# Minibinder design against Acyl-CoA-binding domain-containing protein 5

The target is Acyl-CoA-binding domain-containing protein 5 from Dinophyceae, and the sequence used may be a single domain of it.

Target sequence: MAFEGLNYPCWELLDCQGEVPQSRSGHTCALYNNRYLYIFGGFDGSSCFDDLYVLDLETRLWRRIEAGGDRPSGRASHSAVTDQLAGVMYIFGGSGSHFGYTNKRDLCEFCFETECWRLLSNPVEDTPSARYGQSMVAYQQGDQRGGAVELHLISG

The site is a largely hydrophobic group of strands bordered by loops. A 68-residue minibinder meets it with its own strands, loops and a helix.

Starting binder: SDRVEVYLAPFPDMTPEEEGLRAVAIESGGEYTAHVQLPDGEVHTIASSDPDEITRRTAEIRAAWLAR

Predicted complex (target, then binder):
Amino acid sequence: MAFEGLNYPCWELLDCQGEVPQSRSGHTCALYNNRYLYIFGGFDGSSCFDDLYVLDLETRLWRRIEAGGDRPSGRASHSAVTDQLAGVMYIFGGSGSHFGYTNKRDLCEFCFETECWRLLSNPVEDTPSARYGQSMVAYQQGDQRGGAVELHLISG
Amino acid sequence: SDRVEVYLAPFPDMTPEEEGLRAVAIESGGEYTAHVQLPDGEVHTIASSDPDEITRRTAEIRAAWLAR
């Protein structure tokens, strides 16, 4: 309460150029190195995007990334976690645009420097129900016996 | 808007190098995602459809850091 005037942000709209992404929802955003802002996926009301964009906050130019590797299929409402030290972004899950068939369970890694995706896990063929509750054990190792644990993607 | 919009809020009262540290907010489809970079390099992420919540939470994160 006592620090209201000292701690407010002053928002300024950037005039950004280049390959500006269309408006969308359910996308993920990742900030890397306090300079590069990445947008992946989302939904435009008709279909899910599979595109990836980066904004360089210093040049204020958007670029559509032609990513290599195991590119994730188009999706929205996925989750993302960025590991600043490793220089990667992880994407998990989400849904495709058609009929809800595609509740996705894949874990994908994007390397900011190589601009390549890697598929780290896709349990579609081997959906081990016993492993759901252990996704978040990384922080609570040794404390859990059952599958009541959620996975957090933790940077090393 | 038919385009993604991006907003910046630099960290106030810092050296020029520290002023490069910022909060960045993306608006798209009525949703806001903000990333608040702190001077120690930690980044906090906030998502909301309410821009006042984004502003308030950003200020709270910065105030908590300044109180350290």

The binder's first strand pairs with the backbone of target E12 and L14. Its second and third strands cover target C29, L31 and L37, and its helix lies against target P9 and W11.

All structures and binding effects here are model predictions, so experiments might show otherwise. Each variant makes substitutions in the template, meaning the best binder so far.

## T to R at position 33, T to L at position 55

This variant underperforms the starting template in silico. On the third strand, R33 keeps threonine's contact with target C29 and adds packing and a hydrogen bond at target H27. On the helix, L55 reaches target F3 and L6 but cannot form threonine's hydrogen bond to target W11. That loss may outweigh the added packing, though either substitution could be responsible.

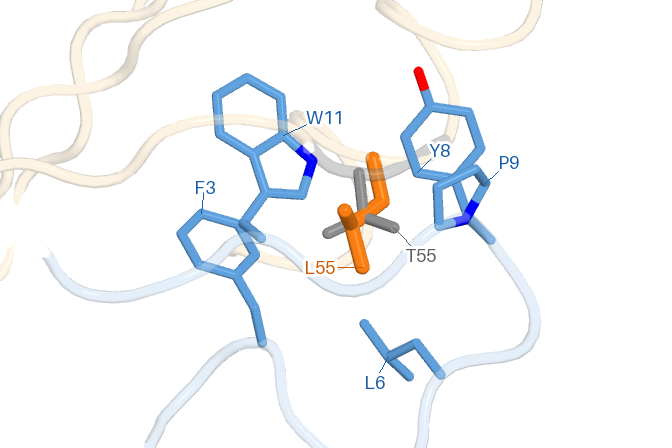
T to L at position 55 near target F3, L6 and W11, with the old side chain gray, the new one orange and target residues blue. The close-ups each come from a single predicted structure, whose polar contacts are dashed; the text counts only contacts that most of the models share.

## V to A at position 24, A to I at position 34

The pair is predicted to weaken binding greatly. In the template, second-strand V24 rests against target L31, L37 and L57, while third-strand A34 only grazes target W11. The variant cannot be placed reliably, so its contacts are unknown. Alanine may underfill the leucine patch, or isoleucine may crowd the binder's fold.

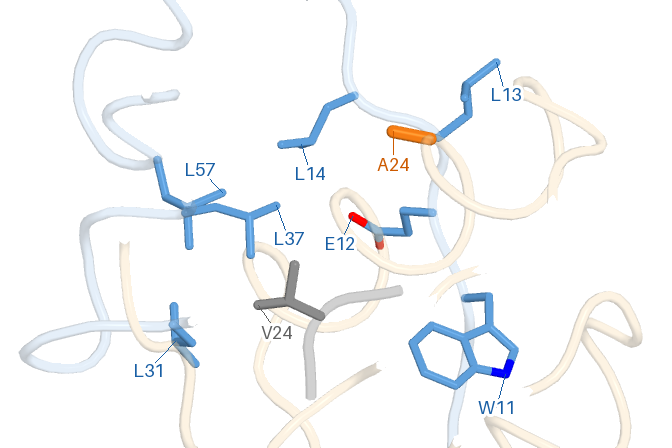
V to A at position 24, with the variant laid onto the template's pose near target L31, L37 and L57.

## G to M at position 20, T to W at position 55

Predicted binding weakens. In a binder loop, M20 loses glycine's backbone hydrogen bond to target N34. W55 spreads across target Y8 through W11 but, like leucine, gives up the hydrogen bond to W11. Extra hydrophobic surface seems a poor exchange for these polar contacts.

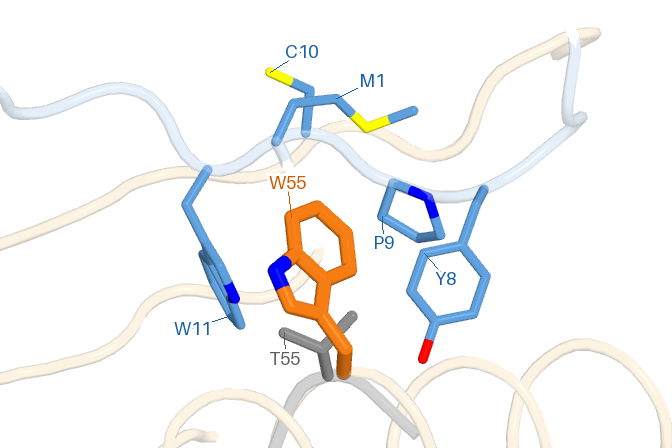
T to W at position 55 beside target Y8, P9, C10 and W11, with the old binder laid onto the new pose.

## S to D at position 28, A to V at position 63

In silico, the variant underperforms the template. Second-strand S28 hydrogen-bonds to the backbone of target R24, whereas D28 bonds to that of target G26 and touches S25 and H27. Neighbouring binder G29 loses its bond to target S23. Helix position 63 makes no steady contact either way, so the rearranged loop contacts are a plausible cause.

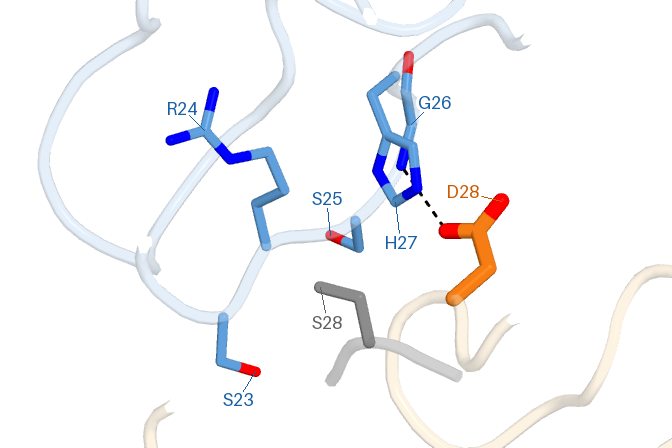
S to D at position 28 beside target residues S23 through H27.

## V to W at position 6, H to M at position 35

These substitutions are predicted to weaken binding sharply. First-strand W6 retains valine's contacts with target L14, L37, L55 and W62 and adds C16. Third-strand M35 keeps target C29 but trades A30 and L31 for L37, which binder I26 stops touching. Crowding by the large indole is possible, but its effect cannot be separated from methionine's.

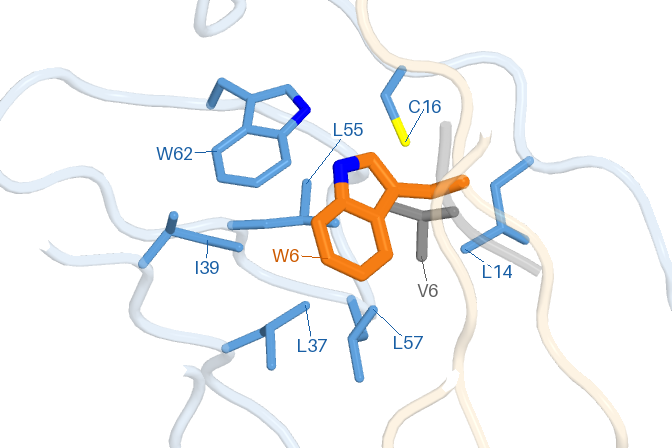
V to W at position 6 among target L14, C16, L37, L55 and W62.

## Y to K at position 7, E to R at position 31

The variant underperforms by a wide margin in silico. First-strand K7 touches target W11, E12 and L13 as tyrosine does, and third-strand position 31 has no steady contact before or after. The contacts explain little, although a flexible lysine may replace an aromatic ring poorly.

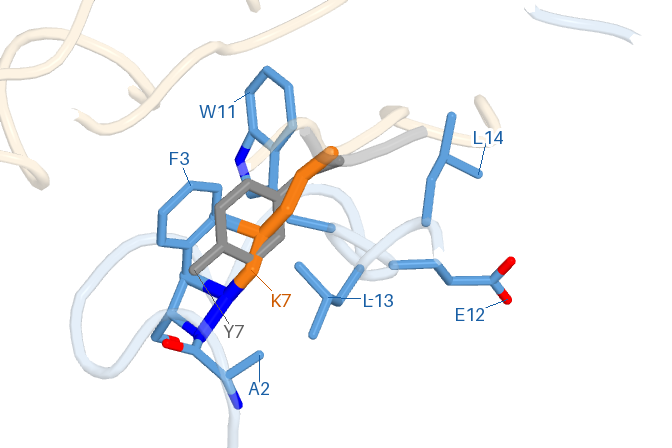
Y to K at position 7 beside target W11, E12 and L13.

## I to K at position 26, R to L at position 62

Much weaker binding is predicted. Second-strand I26 lies against target C29 and L37, while K26 leaves L37 for H27. The binder shifts, and its V6 no longer packs against target L14. On the helix, L62 loses only arginine's glancing contact with target N7. A charge on the hydrophobic patch seems the likelier cause.

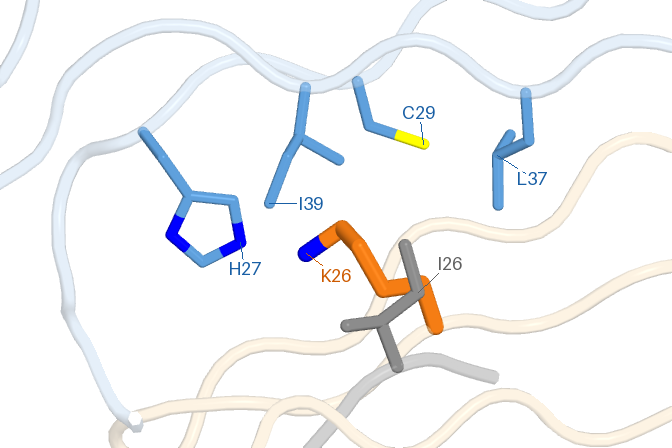
I to K at position 26 near target H27, C29 and L37.

## L to E at position 21, I to V at position 26

This variant roughly matches the template in silico and is not carried forward. V26 still reaches target C29 and L37, suggesting that a smaller branched hydrophobe suffices. Loop residue E21 gives up only leucine's faint contact with target N34.

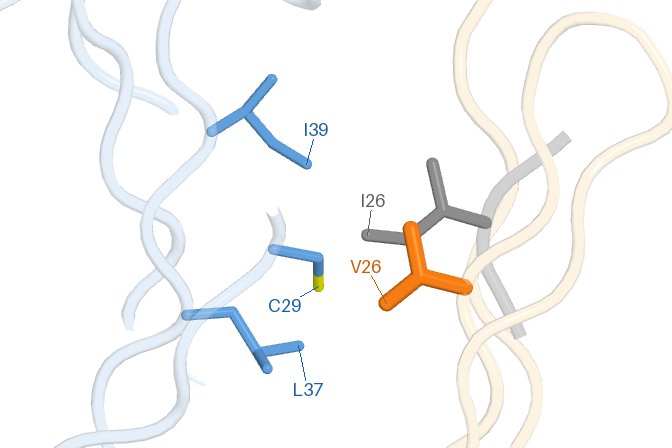
I to V at position 26 near target C29, L37 and I39.

## Y to V at position 7, E to R at position 31

Predicted binding weakens greatly. V7 keeps tyrosine's partners, target W11, E12 and L13, and R31 again makes no steady contact. Losing the broad ring may matter, but both position 7 variants also carry R31, so that charge reversal could equally be responsible.

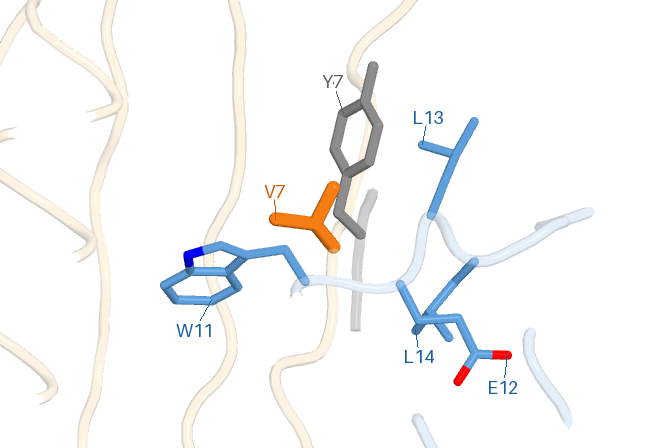
Y to V at position 7 beside target W11, E12 and L13.

## V to I at position 24, V to A at position 43

The variant outperforms the starting binder in silico and becomes the template. I24 meets target L31, L37 and L57 as valine does, perhaps filling the patch more fully. Fourth-strand A43 loses a marginal contact with target Q84. Binder S1 and R3 gain backbone hydrogen bonds to target S23, while binder G20 and G29 lose their bonds to the target, so the gain has no single clear source.

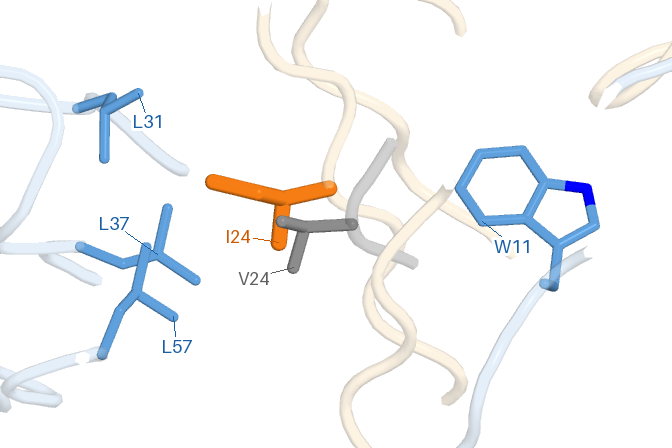
V to I at position 24 among target L31, L37 and L57.

## F to L at position 11, A to K at position 59

Against the new template, this pair underperforms in silico. Loop residue F11 rests on target P9 and helix residue A59 on target Y8, and neither replacement holds a steady contact. Leucine may be too short to reach the proline, and lysine may fit poorly where a methyl group meets the tyrosine.

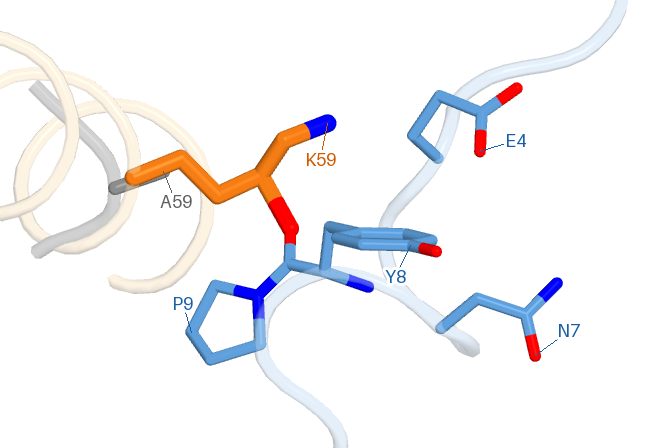
A to K at position 59 near target N7, Y8 and P9.

## I to V at position 24, H to F at position 35

Together these are predicted to strengthen binding, and both enter the template. Where H35 touches only target L31, F35 spans C29, A30, L31 and L37. The restored V24 keeps only target L57 from its leucine patch. A nonpolar ring plausibly suits this surface better than histidine, covering leucines that position 24 gives up.

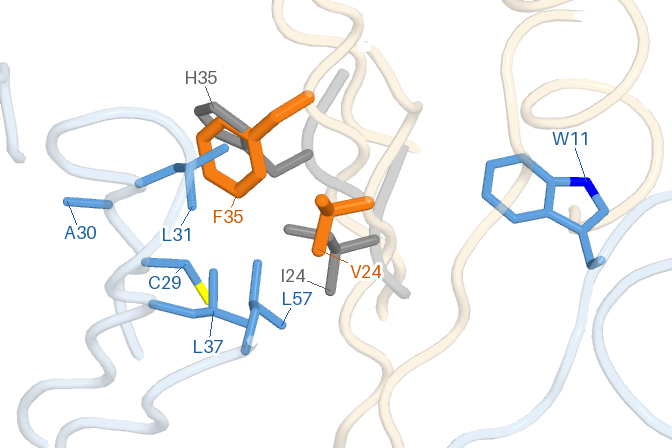
I to V at position 24 and H to F at position 35 near target C29, A30, L31, L37 and L57.

## P to R at position 10, A to V at position 43

This variant outperforms the template in silico and replaces it. First-strand P10 only brushes target C10, since proline has no backbone NH to donate. R10 forms a backbone hydrogen bond with that cysteine and a salt bridge with target E12. The restored V43 just grazes target L31, so longer strand pairing and charge complementarity are the likelier explanation.

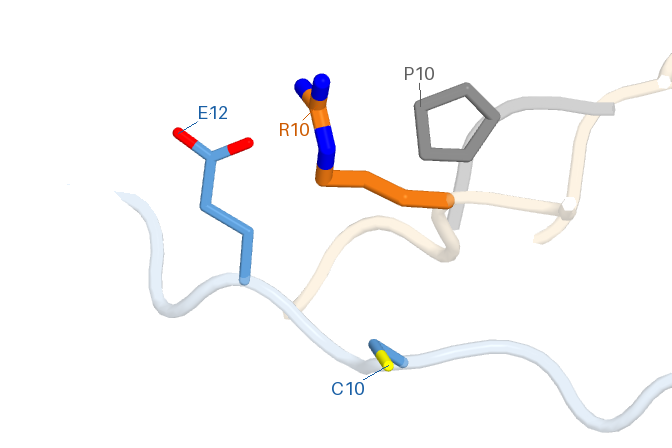
P to R at position 10 beside target C10 and E12.

## E to D at position 5, T to A at position 58

Predicted binding is essentially unchanged, and the template stays. First-strand D5 touches target L13 as glutamate does. On the helix, A58 retains little of threonine's packing against target P9 and W11, suggesting that this contact is dispensable or offset elsewhere.

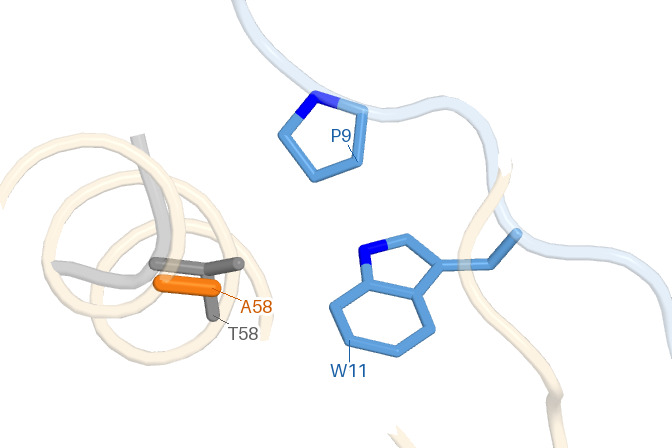
T to A at position 58 near target P9 and W11.

## R to M at position 3, F to A at position 35

The variant performs on a par with the template in silico and is not kept. Loop residue M3 still touches target V20, loses arginine's hydrogen bond to C16, and gains Q22 packing and a backbone bond to S23. A35 keeps only target L31. Gains near the binder's N-terminus may offset the lost ring, or the ring may matter less than its contacts suggest.

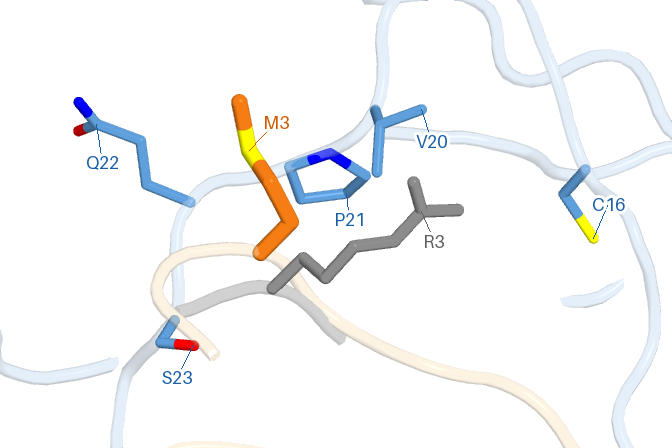
R to M at position 3 near target C16, V20, Q22 and S23.

## G to Y at position 29, T to H at position 55

No clear change in binding is predicted, so the template stands. Loop residue Y29 exchanges glycine's backbone hydrogen bond to target S23 for packing against S23 and R24. H55 preserves the bond to target W11 and adds others to the backbone of Y8 and P9. Its tolerance, unlike leucine or tryptophan, fits a role for that W11 bond.

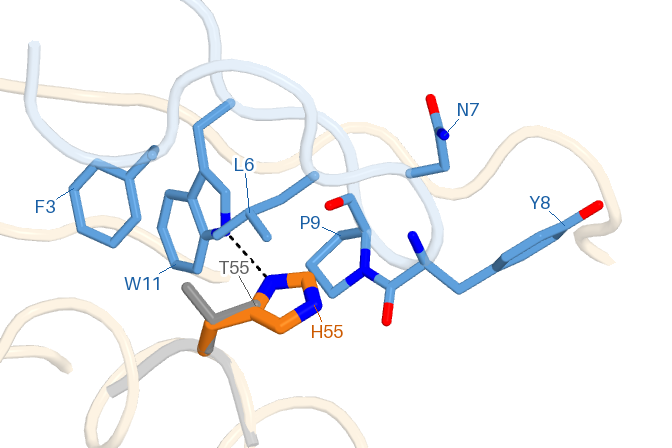
T to H at position 55 among target L6, Y8, P9 and W11.

## E to Y at position 5, Q to G at position 37

The result is about level with the template in silico, and neither substitution is kept. Y5 touches target L13 just as glutamate does, while third-strand G37 replaces glutamine's packing against target N34 with a backbone hydrogen bond. Both positions appear permissive.

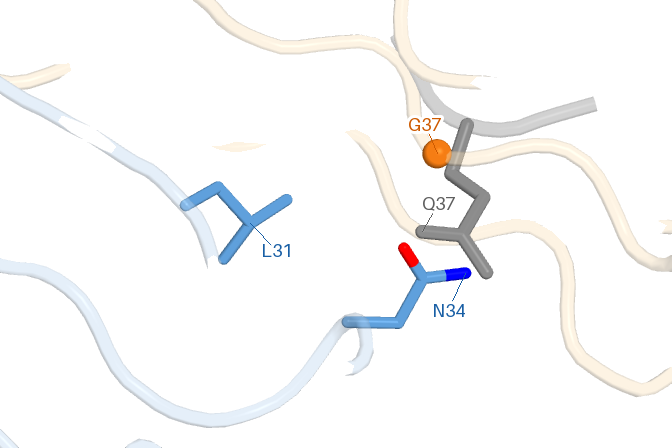
Q to G at position 37 near target L31 and N34.

## The final design

The best design differs from the start by P to R at position 10 and H to F at position 35, with positions 24 and 43 back at valine. It far outperforms the starting binder in silico, and its interface is predicted with confidence.

Final binder: SDRVEVYLARFPDMTPEEEGLRAVAIESGGEYTAFVQLPDGEVHTIASSDPDEITRRTAEIRAAWLAR

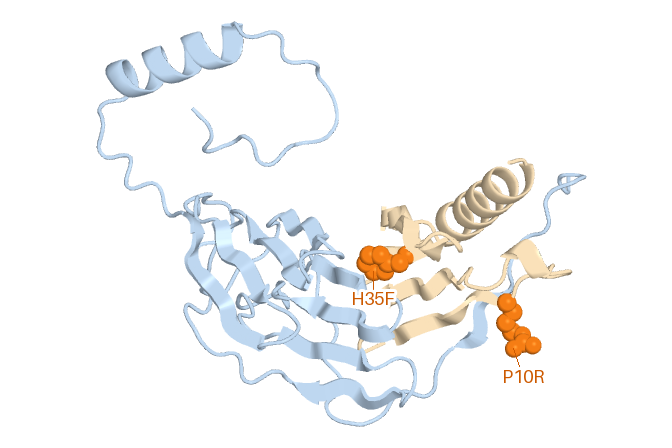
The final complex, with the target pale blue, the binder pale orange and side chains that differ from the start as orange spheres.

## What this target wants from a binder

The predictions favor a first strand that pairs along target C10, E12 and L14, with binder position 10 offering a backbone NH and a positive side chain. Over the hydrophobic patch around target C29, L31 and L37, they favor valine or isoleucine at binder positions 24 and 26, with valine at 6 nearby. Phenylalanine suits position 35, although alanine is tolerated alongside M3. Around target Y8, P9 and W11, they favor binder F11, a small residue at 59, and threonine or histidine at 55 to hydrogen-bond with the tryptophan.

The predictions disfavor variants with tryptophan at binder position 6, alanine at 24, lysine at 26, aspartate at 28, a large hydrophobe at 55, or loss of Y7 combined with R31. Because every variant changes two positions, these preferences remain inferences.